# Reshaping a nanobody against a Pseudomonas DUF2790 protein

An isoleucine in a loop of the target, a DUF2790 domain-containing protein from Pseudomonas, sat where the starting nanobody's CDR1, CDR2 and framework converged. Nearby lay a methionine, several tyrosines and a strand face rich in valine and isoleucine.

Target sequence: MKHIKLAMIIAAAMAMPFAMASDLTDKESDRVLHKNQALVQKYAEDHGKPAPQVIKYKYGMEMDIFKVVSVSRPADVCRVVPARITYEDSQGSLNTIEYLVMGTGCRSDG

Starting nanobody: QVQLQESGGGLVQPGGSLRLSCAASGTISRSLLLGWYRQAPGKERELVASILLDGGRNYAESVEGRFTISRDNVKNTLYLQMNSLKPEDTAMYYCRDYTSDSWGQGTQVTVSS

This is the structural model for those sequences.
């Protein structure tokens, strides 16, 4: 099960708060992702599906998006924050992709 | 909130082409995921094509190779180029911006002889 260890390390890093000199903005971002994960967990249970692992987006990654289940809103801060897309693929499996985007708190982009 | 307006639908013969446009009143340059959906009478609304902020594209199997999604962040416009149209492509087509959770009003595409 050696490849599972590597995947768990990546997933754990995504679930981990915030221990660096992180503050209220990191805590807010973590709360948003935890809420999104809870919604996805319930959806998976309601539809008899395994909860998806969180995979980090890589530019150019192919995503077989058949149905979008949820998209987390980026935190309302002016810095790079994580966001998640959860979708069903064409085989009916759930997938969650996490990627980095600029938060929505930058006035100059408005 | 972002307002979305689809255009470019119409009546076309099988094998024909149409280009749908979705104009946004606010910026979509920060939209993480944009999509085209369609809904035929008596069917559920289904995702046809989607495009990520960085340009990654995805298509429903039924339209792969025939439809092309694109976005122009300068013009705040999402496009769907539809080639080799078939009668089963007949539907109301909607654009969606997931970041603002907005839908357009729809544009009808009818493929018939």
């Amino acid at each position: 099960m050696k490849h599972i260890k590597l995947a768990m390390i990546i997933a754990a890093a995504m679930a981990m708060p915030f221990a660096m000199a992180s503050d209220l903005t990191d805590k807010e971002s973590d709360r948003v992702l935890h809420k999104n994960q809870a919604l996805v967990q319930k959806y998976a249970e309601d539809h008899g599906k395994p909860a998806p692992q969180v995979i980090k987006y890589k530019y150019g990654m192919e995503m077989d998006i058949f149905k979008v289940v949820s998209v987390s809103r980026p935190a309302d801060v002016c810095r790079v924050v994580p966001a998640r897309i959860t979708y069903e693929d064409s085989q009916g499996s759930l997938n969650t992709i996490e990627y980095l985007v600029m938060g929505t708190g930058c006035r100059s982009d408005g | 909130q972002v307002q979305l307006q689809e255009s470019g639908g119409g009546l076309v013969q099988p094998g024909g082409s149409l280009r749908l446009s979705c104009a946004a009143s606010g910026t979509i340059s920060r939209s993480l995921l944009l999509g085209w959906y369609r809904q035929a009478p008596g069917k559920e609304r289904e995702l046809v094509a989607s495009i990520l902020l960085d340009g990654g594209r995805n298509y429903a199997e039924s339209v792969e190779g025939r439809f092309t999604i694109s976005r122009d962040n300068v013009k705040n416009t999402l496009y769907l180029q539809m080639n080799s149209l078939k009668p089963e492509d007949t539907a109301m087509y909607y654009c969606r911006d997931y970041t603002s959770d907005s839908w357009g009003q729809g544009t009808q595409v009818t493929v018939s002889s």

All structures were computed, and each replacement was judged by how the predicted interface fared, with nothing measured. Residues are numbered sequentially along each chain, not by an antibody scheme. Each variant was made from, and compared with, the best design so far, called the working design.

## The strand face and the loop isoleucine

R30F/Y98V replaced CDR1's Arg30, which grazed target Met102, and CDR3's Tyr98, which lay against target Val68 and Val71. The variant underperformed in silico and could not be placed reliably on the target. Valine may have been too short to cover the strand, but either replacement could have been responsible.

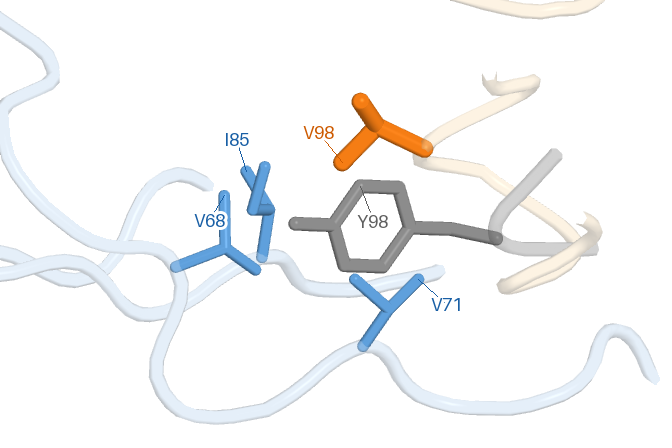
Y98V near target Val68, Val71 and Ile85, with the old side chain gray, the new one orange and target residues blue. These views use one predicted model apiece and draw its polar contacts as dashes; the text counts only contacts that most of the models share.

L33F/N58E altered CDR1's Leu33, packed against target Ile65 and Ile85, and CDR2's Asn58, which touched Ile65 and hydrogen-bonded to the backbone of Met63 and Ile65. This pair also underperformed, with no dependable pose. Added bulk or the loss of the amide could have disturbed the fit around Ile65.

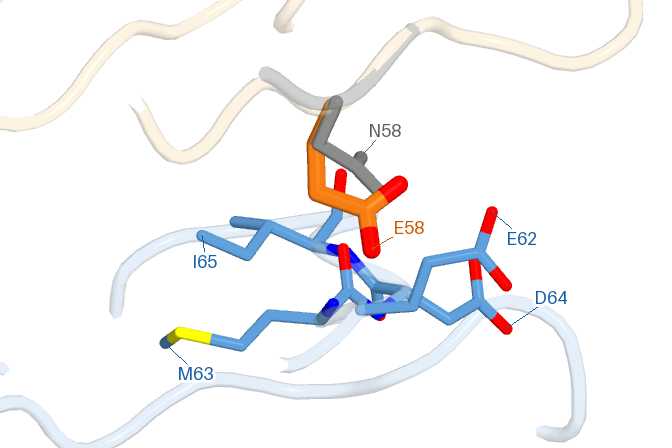
N58E laid onto the earlier pose, beside target Met63, Asp64 and Ile65.

Y98H changed only the binder ring resting on target Val68 and Val71. It outperformed the start in silico and became the working design. Histidine kept those contacts, and the binder's Leu32 reached target Ile85, suggesting that a more compact ring let the surfaces settle closer.

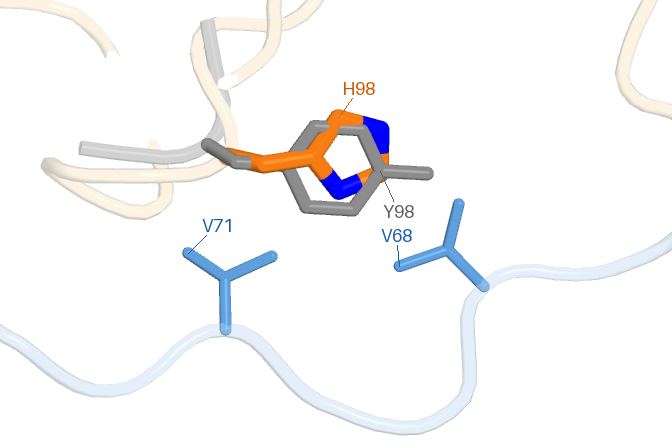
Y98H against target Val68 and Val71.

## CDR2 and the edges of the site

D54T replaced a CDR2 aspartate that hydrogen-bonded to target Tyr57 and leaned on Tyr57 and Tyr59. The variant underperformed. Threonine touched Tyr59 and Gly60 but lost the hydrogen bond, while the binder's Leu32 and Leu33 left target Ile85. The carboxylate probably helped hold the binder in register.

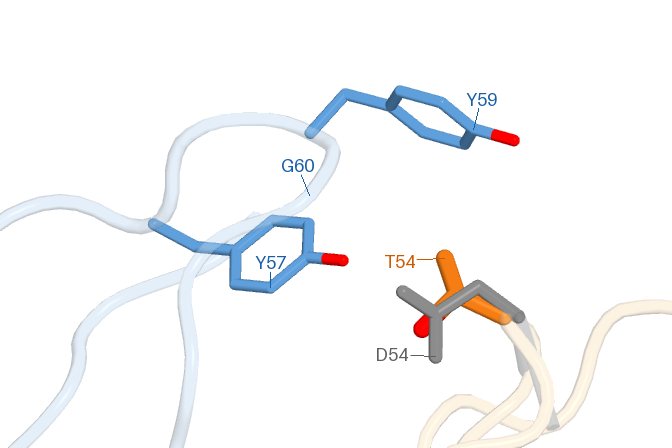
D54T near target Tyr57, Tyr59 and Gly60, with the old binder laid onto the new pose.

N58L exchanged the amide bonded to the target's Met63 and Ile65 backbone for a hydrocarbon of similar size. It underperformed badly, and no trustworthy complex emerged. Leucine cannot hydrogen-bond through its side chain, so it likely left that backbone without a partner.

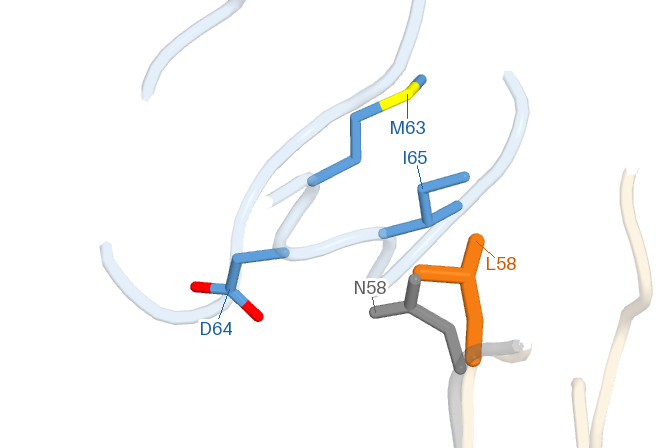
N58L laid onto the earlier pose, beside target Met63, Asp64 and Ile65.

In CDR3, T99F enlarged a threonine that sat against target Pro74. The working design outperformed it. Phenylalanine touched both Pro74 and Val101, but the binder's Leu32 lost target Ile85, so extra bulk at the edge may have loosened the center.

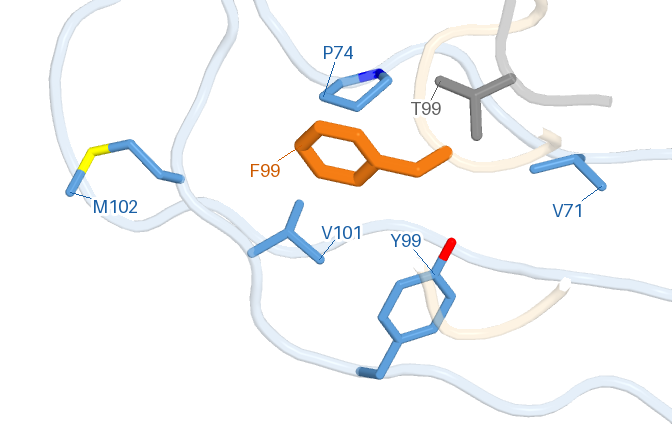
T99F among target Val71, Pro74, Tyr99 and Val101.

N58V put a short, branched side chain in place of the asparagine holding the target's loop backbone. The variant underperformed by a wide margin and found no reliable pose. As with leucine, hydrophobicity beside target Ile65 apparently could not substitute for hydrogen bonding.

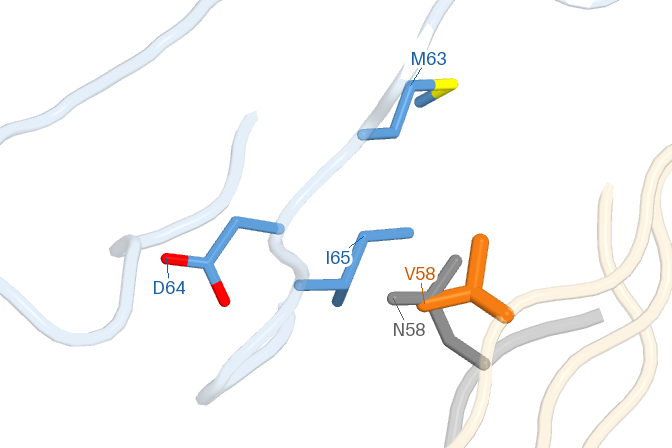
N58V beside target Met63, Asp64 and Ile65.

S50I/L52F enlarged CDR2's Ser50, which brushed target Ile65, and Leu52, which rested on Met63. The pair underperformed in silico, and the pose shifted. Ile50 only skimmed target Ile65, Val68 and Ile85, while Phe52 spread over Tyr57, Met63 and Tyr99. The binder's Asn58 gained packing on Met63, but Leu32 lost Ile85. The added volume may have displaced the binder more than it filled space.

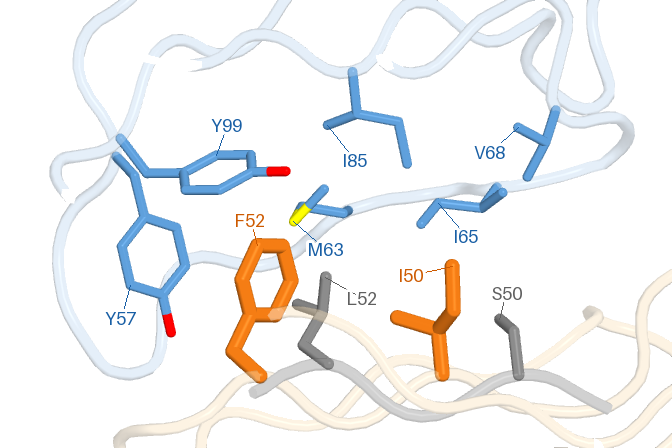
S50I/L52F among target Tyr57, Met63, Ile65, Val68, Ile85 and Tyr99.

L53I/R57T changed CDR2's Leu53, in faint contact with target Val101, and Arg57, which had no consistent partner. This variant far outperformed the working design and took its place. Ile53 packed on target Tyr57, while Thr57 stayed free. Although Leu32 lost target Ile85, CDR3 engaged more fully: His98 reached Ile85, Thr99 hydrogen-bonded to Tyr99, and Asp101 met Val71. The branched residues may have reshaped CDR2 and reseated the binder, but their separate effects were not tested.

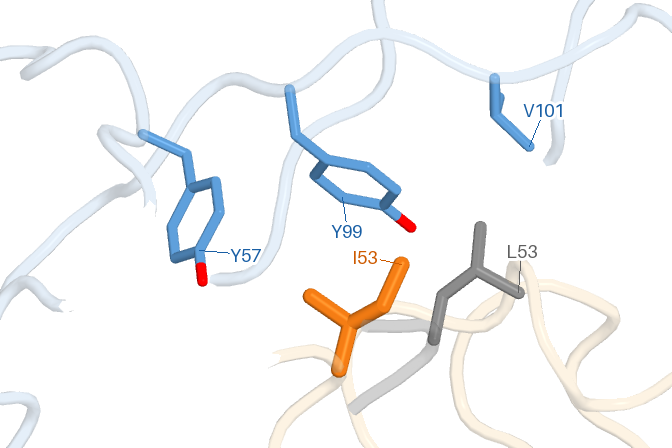
L53I near target Tyr57, Tyr99 and Val101.

## Around the target's valines and loop backbone

S50N/R96M replaced two lightly engaged binder residues, Ser50 near target Ile65 and CDR3's Arg96 near Val68 and Val71. The variant underperformed heavily and yielded no convincing pose. Such faint contacts do not explain so large a loss.

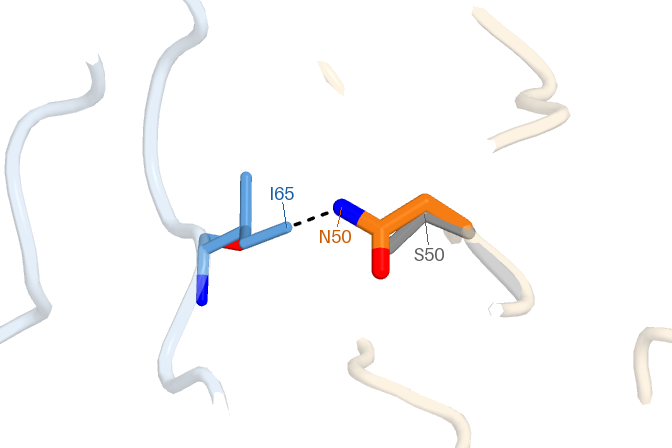
S50N beside target Ile65.

H98Y restored the binder's original tyrosine where histidine now touched target Val68, Val71 and Ile85. It greatly underperformed. Tyrosine kept the valines but missed Ile85, and the binder's Asp101 lost Val71, as though the longer ring propped CDR3 away from the strands.

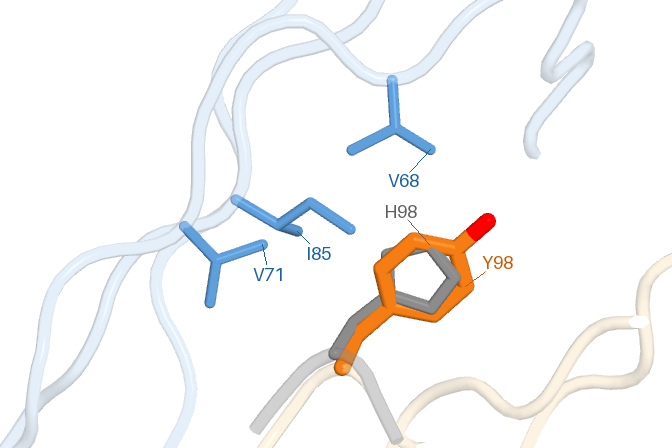
H98Y against target Val68, Val71 and Ile85.

D101F swapped the CDR3 aspartate lying on target Val71 for an aromatic ring. The working design outperformed it by far. Phenylalanine covered Val71, Ser72, Arg73 and Pro74, yet the binder lost Leu33's packing on Ile85 and Thr99's hydrogen bond to Tyr99. Again, a peripheral ring seemed to gain contact at the center's expense.

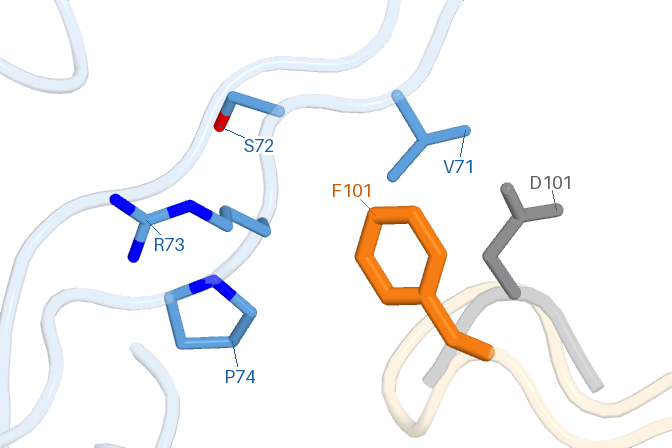
D101F along target Val71, Ser72, Arg73 and Pro74.

N58Y introduced a large ring where the binder's asparagine bonded to the backbone of target Met63 and Ile65. It underperformed severely, without a credible pose. Tyrosine can hydrogen-bond, but its hydroxyl probably lies too far out to stand in for the short amide.

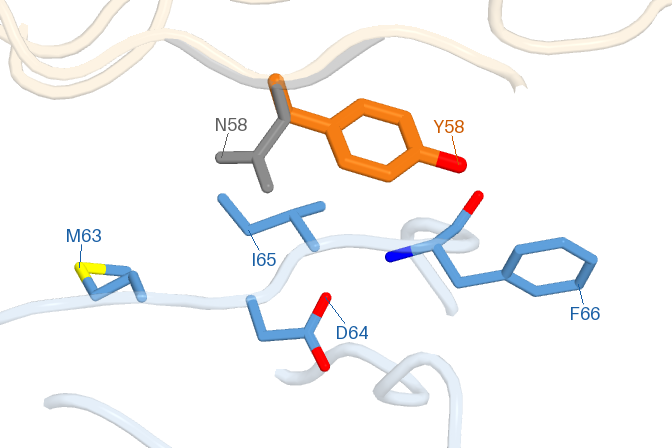
N58Y laid onto the earlier pose, beside target Met63, Asp64, Ile65 and Phe66.

## CDR1 and the target's tyrosines

L32I moved the branch point of a CDR1 leucine now packed against target Tyr57 and Tyr99. Despite the unchanged size, it underperformed sharply. Isoleucine kept both tyrosines, but the binder's His98 lost Ile85, Thr99 lost its hydrogen bond, and Asp101 lost Val71. Leucine's exact shape likely helped seat CDR3.

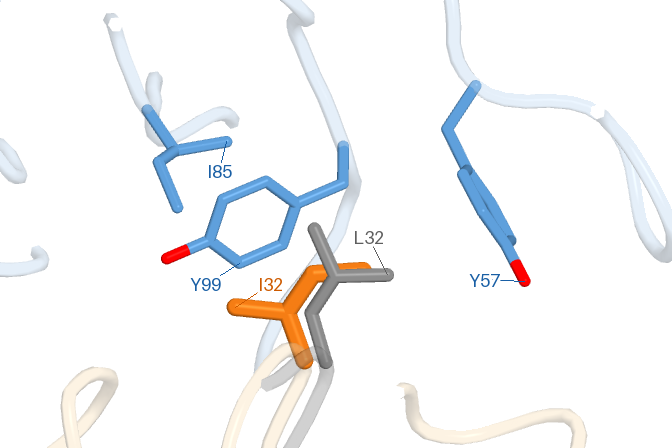
L32I among target Tyr57, Ile85 and Tyr99.

L52F/D54N altered the binder's Leu52, on target Met63, and Asp54, which now touched Tyr59 and Gly60 and hydrogen-bonded to Tyr57 and the Gly60 backbone. The variant greatly underperformed and could not be positioned with confidence. Crowding or the loss of the carboxylate could each account for this.

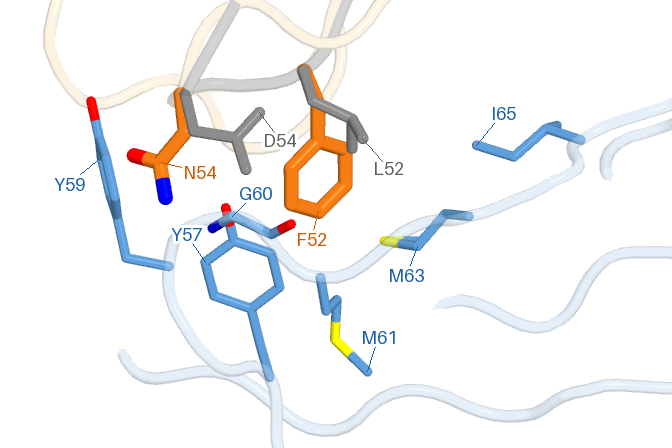
L52F/D54N laid onto the earlier pose, near target Tyr57, Tyr59, Gly60 and Met63.

L33F, this time alone, enlarged the binder leucine nestled against target Ile65 and Ile85. It underperformed markedly in silico, with no reliable complex. The space by these isoleucines apparently suited a leucine better than a broad, rigid ring.

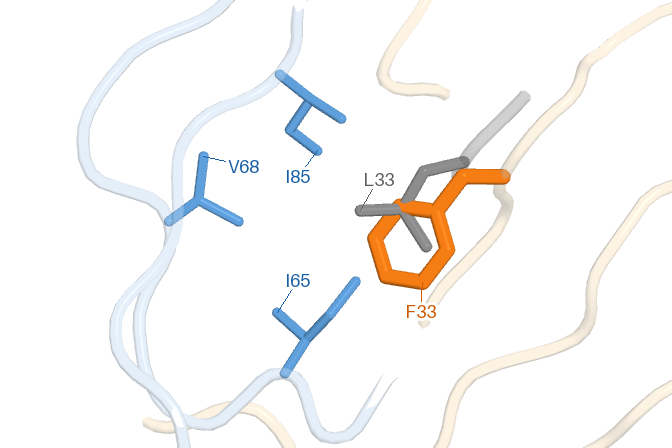
L33F near target Ile65, Val68 and Ile85.

R30G removed the side chain of a CDR1 arginine that by now had no stable contact. The variant outperformed the working design and was carried forward. Gly30 lightly touched target Tyr99 and Val101, and the binder's Thr99 added packing on Tyr99. Less bulk, or a more flexible backbone, may have allowed a closer approach.

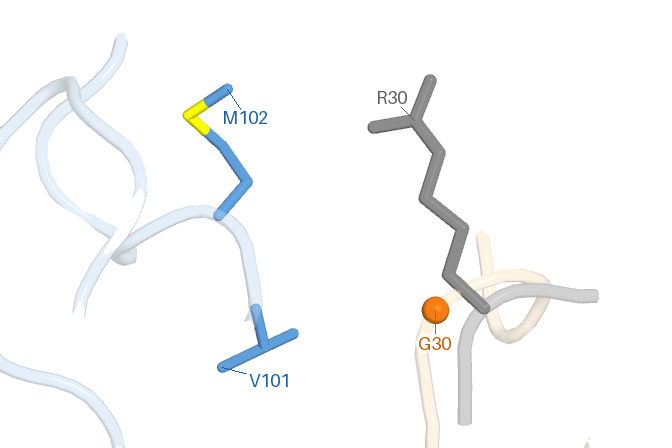
R30G near target Val101 and Met102.

L32S/D54E shortened the binder's Leu32, on target Tyr57 and Tyr99, and lengthened Asp54, bonded to Tyr57 and the Gly60 backbone. The pair underperformed by a large margin, and the pose moved. Ser32 touched and hydrogen-bonded to Tyr99, but Glu54 only grazed Tyr57. The binder's Leu52 gained Tyr57, while Ile53 lost it, Leu33 lost Ile65 and His98 lost Ile85. The new polar contact apparently could not repay the lost anchoring.

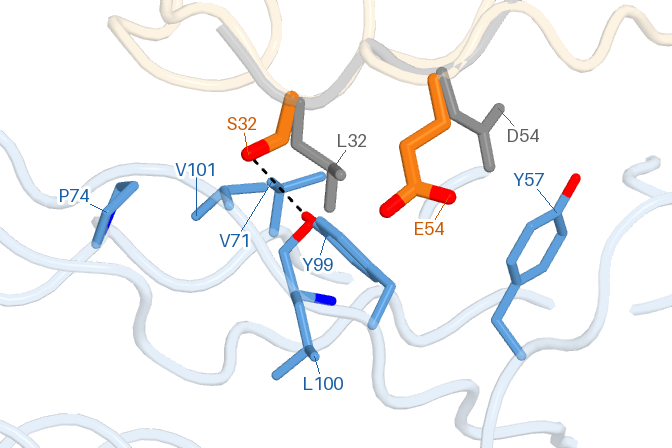
L32S/D54E near target Tyr57, Tyr99 and Val101, with the old binder laid onto the new pose.

G30D/H98Y replaced the binder's Gly30, close to target Tyr99 and Val101, and His98, on Val68, Val71 and Ile85. The working design far outperformed it. Asp30 brushed target Val101 and Met102, and Tyr98 again missed Ile85. The binder's Asn58 gained Asp64, but Thr99 lost its packing on Pro74, Tyr99 and Val101. H98Y alone had already been costly, so the aspartate's share remained uncertain.

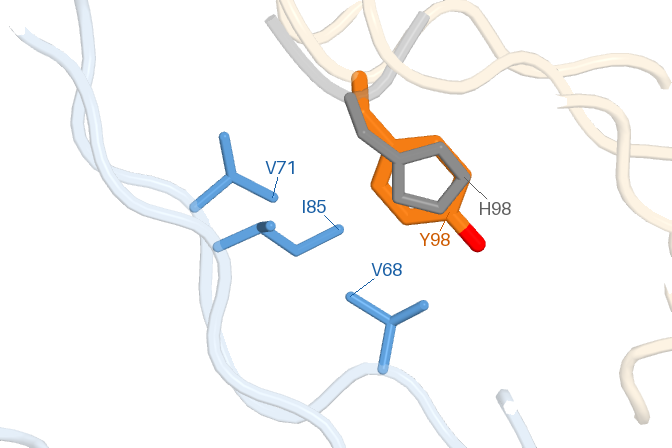
H98Y against target Val68, Val71 and Ile85.

## The interface as a whole

The best design carried R30G/L53I/R57T/Y98H. It far outperformed the start in silico, and its interface was predicted with confidence.

Final nanobody: QVQLQESGGGLVQPGGSLRLSCAASGTISGSLLLGWYRQAPGKERELVASILIDGGTNYAESVEGRFTISRDNVKNTLYLQMNSLKPEDTAMYYCRDHTSDSWGQGTQVTVSS

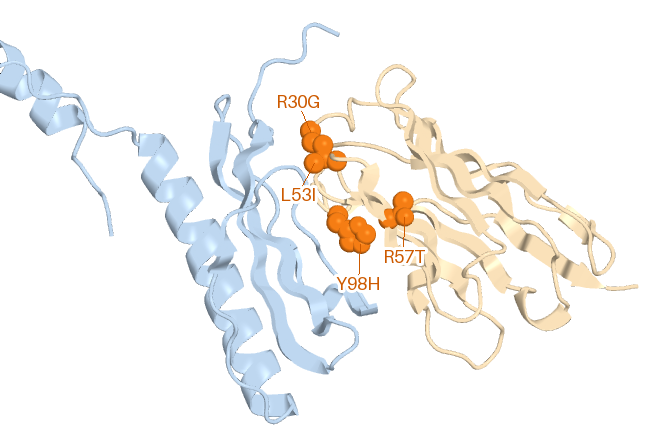
The final complex, with the target pale blue, the binder pale orange and side chains that differ from the start as orange spheres.

The predictions favored short polar anchors on the target's loop: the binder's Asn58 on the backbone of Met63 and Ile65, and Asp54 on Tyr57 and the Gly60 backbone. Every variant that replaced either one underperformed.

Between them and the strands, the preference was for medium aliphatic side chains: Leu32 on target Tyr57 and Tyr99, Leu33 on Ile65 and Ile85, Leu52 on Met63, and Ile53 on Tyr57, though Ile53 was only tested alongside Thr57. In CDR3, the models favored compact polar residues, with His98 over target Val68, Val71 and Ile85, Thr99 against Pro74, Tyr99 and Val101, and Asp101 by Val71 and Arg73. At binder position 30, glycine was preferred to arginine.

The predictions argued against phenylalanine at binder positions 33, 99 and 101, and less directly at 52, as well as tyrosine at 98 and even isoleucine at 32. They favored side chains that fit closely and preserved their neighbors' contacts over those that simply covered more of the target.